# Varying a nanobody against a DUF6642 family protein

The target was a DUF6642 family protein from Mycobacteriales, possibly just one domain of it: MGSPRLPGVLCLEGDWDVSPESRLSVEPALRLLERNEQIKLIRRGVSTRGELEHHVDTWLSRGLKDYDFAFLGFHGSARTLYLGDVELSLDDLADIIDGRGAGKVLYLASCKVMAAEADVLQEFCARTGIKGLVGYTRNVNWIEAAAFELLLVSTLTRSKGTRIKPAYDRIVRKYPDMSTRLGLRMSHLTWTSDTLPRR

The starting nanobody, numbered sequentially along its chain, was: QVQLQESGGGLVQAGGSLRLSCAASGSISSNAVMGWYRQAPGKQREFVAISRGDIIFYAGSVKGRFTISRDNAKNTVYLQMNSLEPEDTAVYYCNVGQNRQNYWGQGTQVTVSA

In silico complex, binder last:
């Protein structure tokens, strides 16, 4: 059997701040994993729905088959992502994925997006076919989220066969304070994690 | 462009059965995501059942009582509703998702009397 390929992470990242001098980005944290040969990384800036559609189409093409993990870095609220002036609901995102999500994990690096009813999240997974939906139920601090994301991405990309619920259980067991503080939540077709209580 | 028309709604006694049909005009991919949703008066629309390829998923409140099926040759999706309860009273909507478009029918009323 040949050597396994490094897992790919696709990072689609919006503008975090309106200031032209802003340097906010999740990319440096993800580059740490890349430089340590844990992942390979494609990062694209996304400001419009059309750009998102284009990059999601590229991601779901056969040419990116090692890239089973997508990191969506946008501002958000419950069930909503913000791309500049445009709001994108989970329903809109499901339409964009268009049922092509088999084997993919979608991480929503956005505040509160996972603060939806379990059946809404499971409906999203059913419509898109994704293996797992990952995010937070609370507002997240930039530095805390970046630190936790290194551990989260490393765990969820460890192998092609990584299963969502066991990965969730390991992360919450090992990092209970961070998981609770950020409100870590995951879902797949038939399971959604409980909302973690505040501490 | 797809247009959807639901049929088969009506009034039924608790414990009874109904079969809803949703006929699609226009081209429907065999891989289209098709589903049923419902909205009761004064409530938000809620998911009932989804069919995507071989994957079928039901809301917990209807699991075991409702069955979604599809006939791709007729561009039609069905919802068999058994053991109906008054809480199932709602307008039922058909939904089709394909080619980044989301199509909805006009709805069919289902009323379950005690």

Every structure and binding outcome here is a computed prediction, and none was measured in the laboratory.

## 1. R52F + N102F

We began with R52F in the binder's CDR2 loop and N102F in CDR3, and the predicted effect was strongly negative. R52 had hydrogen-bonded to the backbone of target A126, while N102 lay against target D95. Phenylalanine can donate no such bond and is a poor partner for an aspartate, so either mutation could have hurt. The variant could not be placed reliably, and the starting design remained the running best.

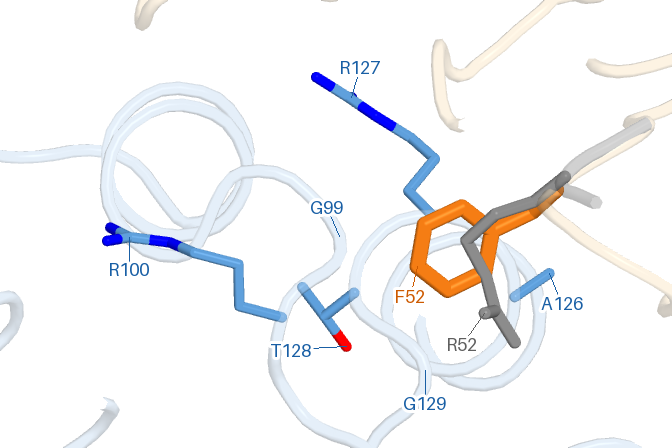
R52F laid onto the earlier design's pose near target A126 and R127, with the old side chain gray, the new one orange and target residues blue. Dashes in these pictures mark polar contacts in a single prediction; the text follows the consensus of the predictions, so the two can differ.

## 2. N99Q + R100S

For this CDR3 pair, the predicted effect was also very negative. Binder R100 had formed salt bridges with target E53 and D57 and rested against I96, and both N99 and R100 had hydrogen-bonded through their backbones to target D98. No dependable pose emerged. Serine has neither arginine's reach nor its charge, which makes R100S a natural suspect, but the mutations were not separated.

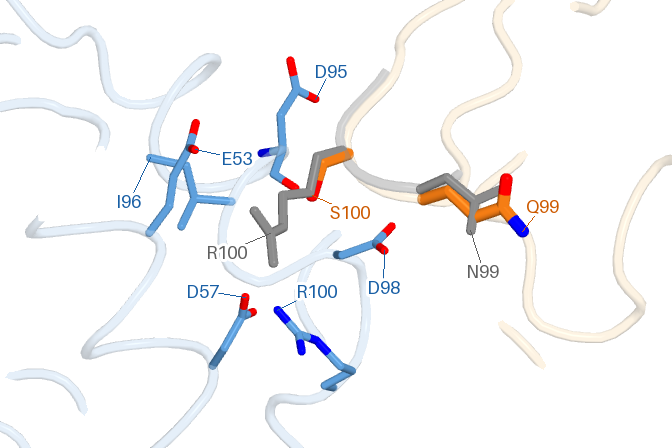
N99Q + R100S laid onto the earlier design's pose, with target E53, D57 and D98.

## 3. N102Q

On its own, N102Q had a negative predicted effect. Glutamine keeps the amide that sat beside target D95 and carries it one carbon farther out. Perhaps that was awkward in this design, but the variant's placement was too uncertain to tell.

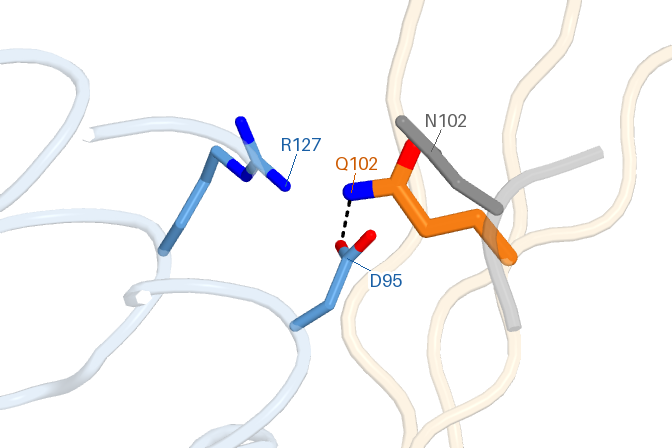
N102Q with target D95 and R127.

## 4. R52Y

The predicted effect of R52Y was sharply negative. Tyrosine can donate a hydrogen bond, but from the end of a rigid ring, so it may have been unable to approach the backbone of target A126 as the flexible arginine had. With no trustworthy pose, that remained an inference.

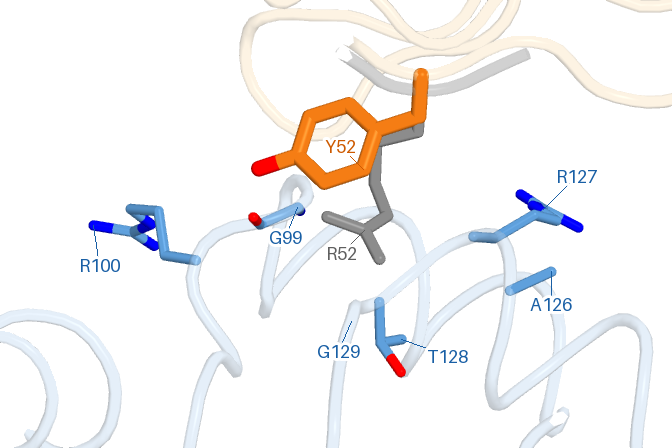
R52Y laid onto the earlier design's pose, near target G99, A126 and R127.

## 5. F57S

Next came F57S in CDR2, with a negative predicted effect. The binder's ring had covered target Q122, A126 and L189, a partly hydrophobic patch. A small polar serine may have suited that surface poorly, although the complex was too uncertain to show it. The starting design was still the running best.

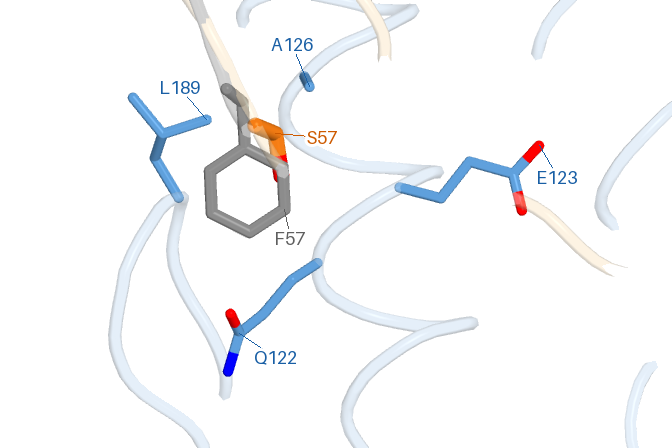
F57S with target Q122, A126 and L189.

## 6. I55V + F57A

With I55V + F57A, both in CDR2, the predicted effect was positive, and this variant became the running best. V55 kept isoleucine's contact with target L189, while A57 only grazed A126 and L189. Elsewhere, the backbone of binder G60 gained a hydrogen bond to target D119.

So the ring was dispensable here. Smaller nonpolar side chains may have let the nanobody settle differently, but we cannot credit either mutation alone.

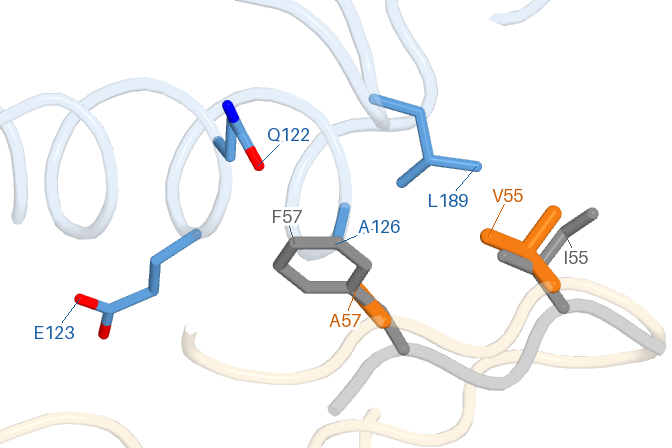
I55V + F57A with target Q122, A126 and L189.

## 7. V33I

In CDR1, V33I was predicted to be essentially neutral. Isoleucine leaned on target R127 just as valine had, and its extra carbon apparently added nothing useful. The running best kept its valine.

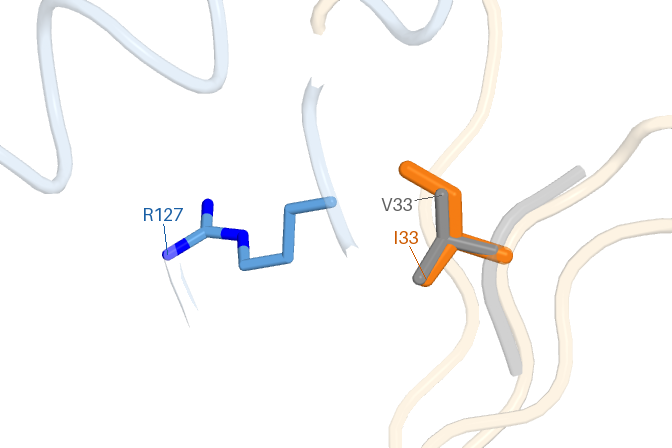
V33I with target R127.

## 8. R100Y

R100Y produced a large negative predicted effect. In the running best, binder R100 formed a salt bridge with target D57 and touched E53, I96 and D98, despite the like charge of the target's own R100 nearby. Tyrosine offers bulk but no positive charge, probably a bad trade among so many acidic residues. No reliable pose was found.

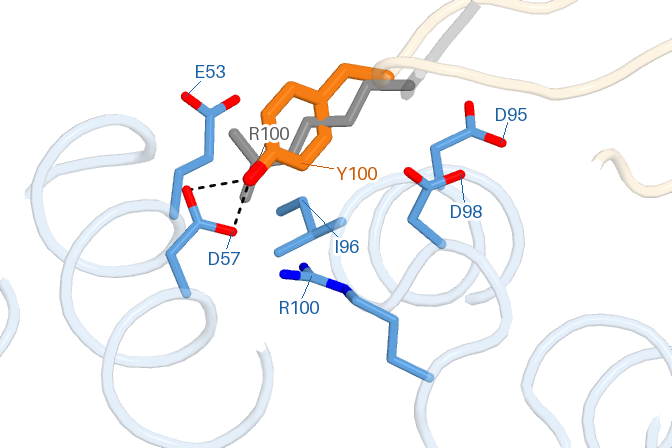
R100Y with target E53, D57, I96 and D98.

## 9. I50R

Back in CDR2, the predicted effect of I50R was heavily negative. Binder I50 had nestled against E123, A126 and R127 on a target helix. You might expect arginine to pair with E123, but it would also bring a long, charged side chain into a packed spot beside R127. Repulsion or crowding could explain why the variant had no convincing placement.

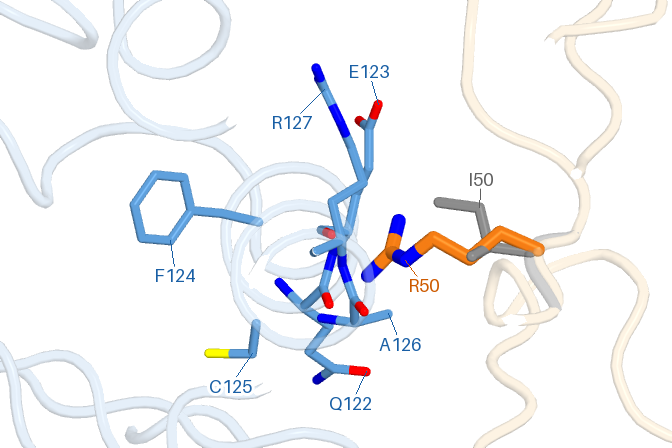
I50R laid onto the earlier design's pose, with target E123, A126 and R127.

## 10. V33Q

For V33Q, the prediction was a strongly negative effect. Glutamine still touched target R127, but binder R52 gave up its hydrogen bond to the A126 backbone and formed a salt bridge with target D98. That new bridge evidently did not rescue the variant. A polar amide may be a poorer cushion than valine for the hydrocarbon stem of R127.

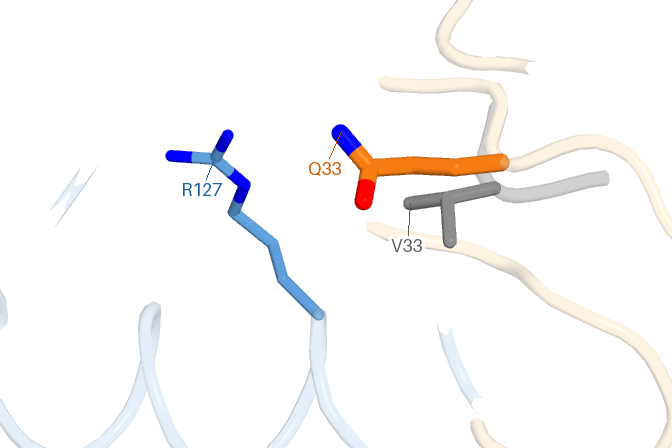
V33Q with target R127.

## 11. R52H + R100H

Together, R52H and R100H had a negative predicted effect. Binder H52 preserved the hydrogen bond to the A126 backbone and touched target G99. Binder H100 contacted target I96 and D98, hydrogen-bonding to the D95 backbone and, through its own backbone, to D98.

The salt bridge to target D57, however, was gone. Histidine is shorter than arginine and mostly uncharged at neutral pH, so that loss is a plausible cause, though H52 may have contributed.

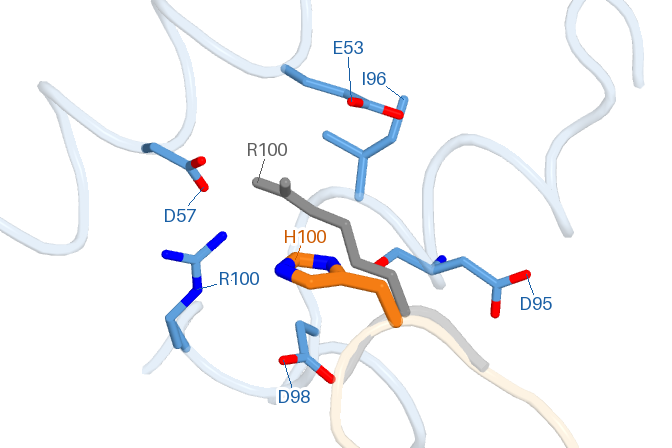
R100H with target D57, D95, I96 and D98.

## 12. I50K

I50K had a severely negative predicted effect. Like arginine, lysine replaced a hydrophobic contact with target E123, A126 and R127 by a positive charge, and again the complex could not be modelled with confidence. The two variants suggested that this position tolerates such a charge poorly, even with a glutamate close by.

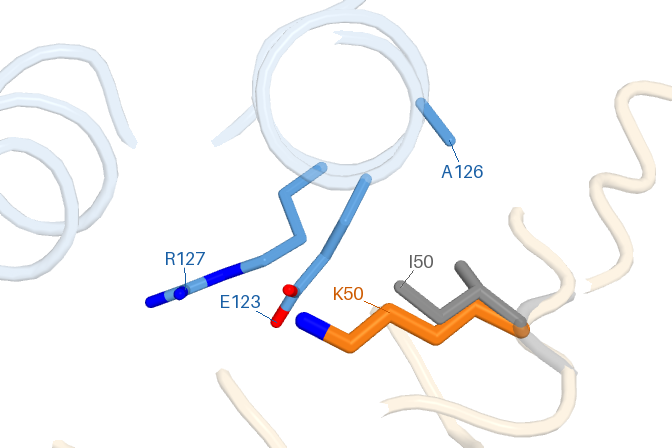
I50K laid onto the earlier design's pose, with target E123, A126 and R127.

## 13. V33L + N102Q

The combination V33L + N102Q left predicted binding about unchanged and was not carried forward. L33 stayed against target R127, and Q102 hydrogen-bonded to target D95, as N102 did in the running best. Binder R52 lost its bond to the A126 backbone and came to rest against target G99.

Notice that this bond could go without an overall cost, so its loss alone probably did not explain V33Q. Notice too that N102Q had been unfavorable in the starting design. Its effect seemed to depend on the surrounding sequence, in a way the contacts did not explain.

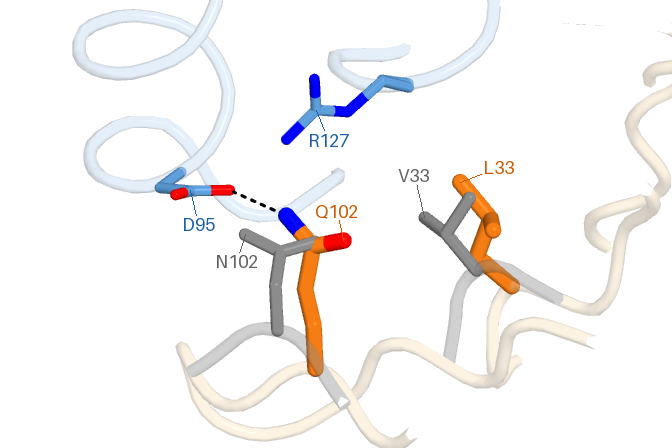
V33L + N102Q with target R127 and D95.

## 14. R100V

The predicted effect of R100V was large and negative, and the pose was unresolved. Valine might suit the hydrophobic target I96, but it is short and cannot form a salt bridge with D57. Nonpolar contact alone seemed unable to replace the binder's arginine.

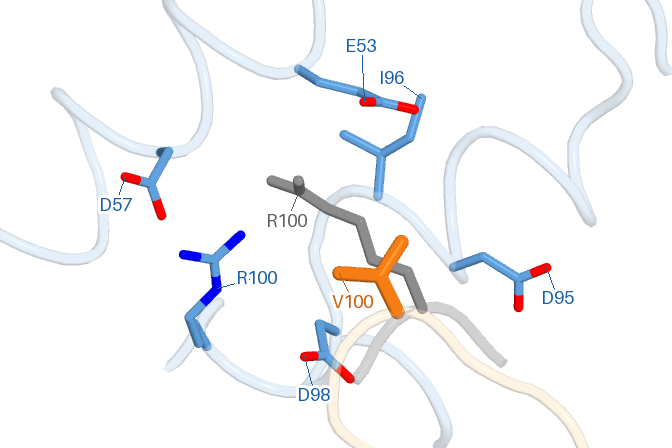
R100V with target D57, I96 and D98.

## 15. R100Q

With R100Q, too, the predicted effect was deeply negative. Glutamine is flexible and can donate hydrogen bonds, yet the variant had no well-defined position on the target. This suggested that the acidic patch around target D57 needed more than a polar neighbor.

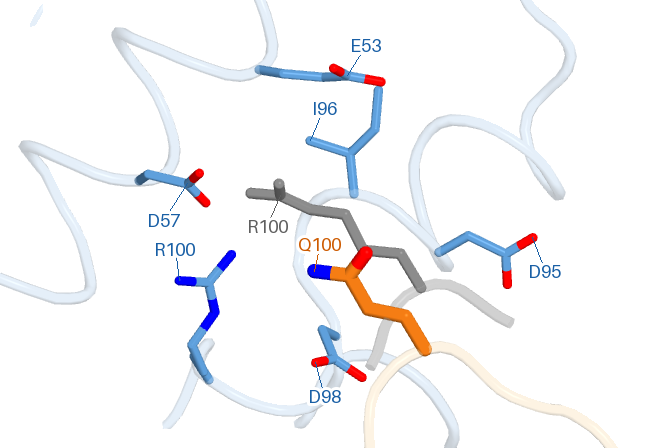
R100Q with target E53, D57 and D98.

## 16. R100K

R100K had a positive predicted effect and joined the running best. Lysine kept the salt bridge to target D57, lay against D95 and D98, and hydrogen-bonded to D98 through its backbone. It no longer touched E53 or I96, and the target's R100 was still close.

Of the replacements tried here, only lysine kept a full positive charge, which points to charge as the requirement. Why it outdid arginine was less clear, though its smaller tip may have fitted more easily.

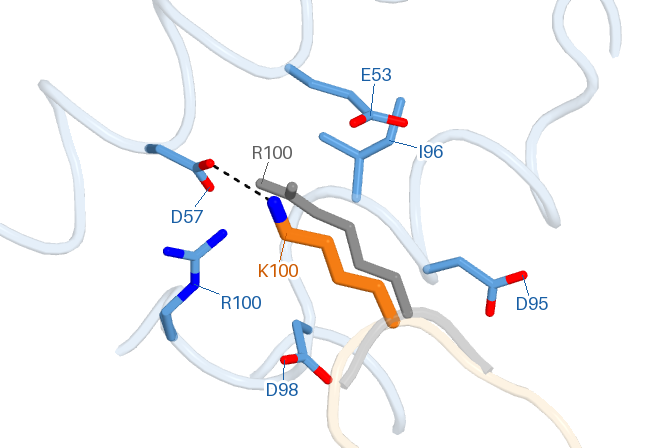
R100K with target D57, D95, D98 and R100.

## 17. I50L

For I50L, the predicted effect was positive, so it was carried forward as well. In the running best, I50 had by then been touching only target R127, whereas leucine reached both A126 and R127. Binder Y37 gained a hydrogen bond to R127, R52 gained one to its backbone, and V55 met A126, while binder F47 lost contact with target D119.

Leucine has the same size and nonpolar character as isoleucine but branches farther from the backbone. That shape probably let neighboring residues fit better around the target helix.

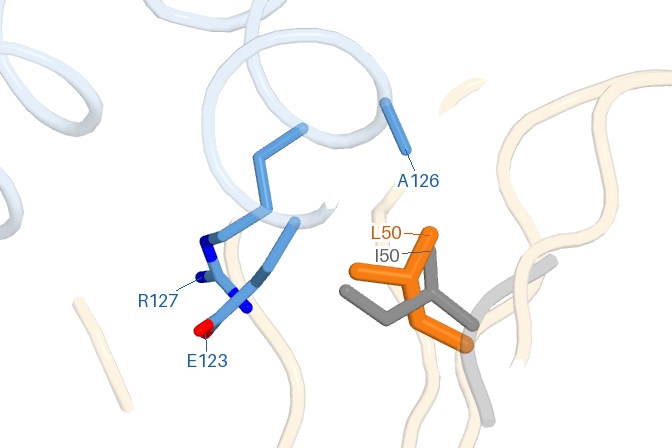
I50L with target E123, A126 and R127.

## 18. V33G

V33G brought a strongly negative predicted effect, and the running best stood. Glycine made no consistent contact with the target, and the hydrogen bonds from binder Y37 and N95 to target R127 disappeared, along with the one from R52 to its backbone. Valine had probably helped hold R127 where these partners could reach it, although glycine may also have loosened CDR1.

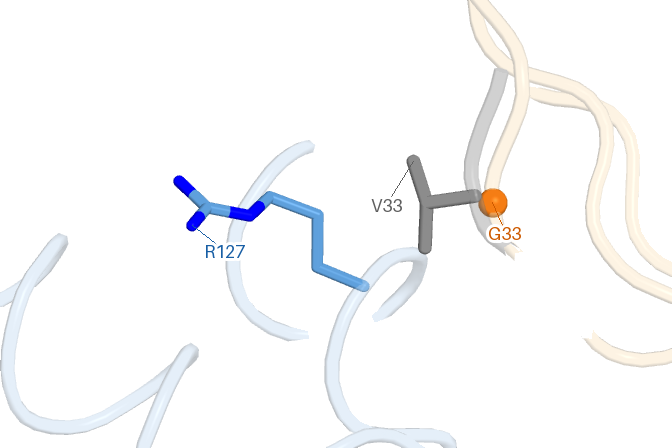
V33G with target R127.

## What this target wants from a binder

The best design overall carried I50L + I55V + F57A + R100K. Its interface was modelled with confidence, and the predicted effect relative to the start was strongly positive.

Its sequence was: QVQLQESGGGLVQAGGSLRLSCAASGSISSNAVMGWYRQAPGKQREFVALSRGDVIAYAGSVKGRFTISRDNAKNTVYLQMNSLEPEDTAVYYCNVGQNKQNYWGQGTQVTVSA

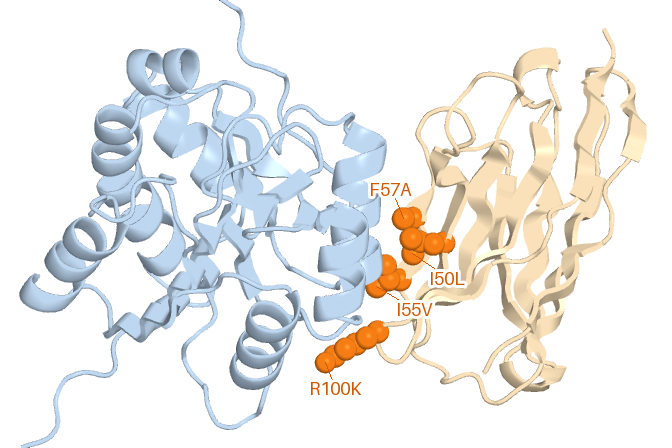
The final complex, with the target pale blue, the binder pale orange and the side chains that differ from the start as orange spheres.

First, the predictions favored a nonpolar seat for target R127, ringed by hydrogen-bonding partners. Binder V33 and L50 supplied the seat, and Y37, R52, N95 and N102 supplied the bonds. Position 33 accepted valine, isoleucine or, alongside N102Q, leucine, while glutamine and glycine were costly. Position 50 did best with leucine and poorly with a positive charge. At position 52, they favored keeping arginine, which bonded to the backbones of A126 and R127, and avoiding phenylalanine or tyrosine, although only tyrosine was tried alone.

Second, they favored a long, positively charged side chain at binder position 100, facing target D57, with lysine ahead of arginine. Every variant lacking that charge fared worse. Nearby, the backbones of binder N99 and K100 bonded to target D98, and N102 bonded to target D95, where glutamine offered no advantage.

Finally, they favored small nonpolar residues near target A126 and L189: V55 and A57 as a pair, with serine to be avoided at position 57. The binder's framework completed the interface, with Y37 and F47 at target E123 and the G60 backbone at D119, though those positions were never varied.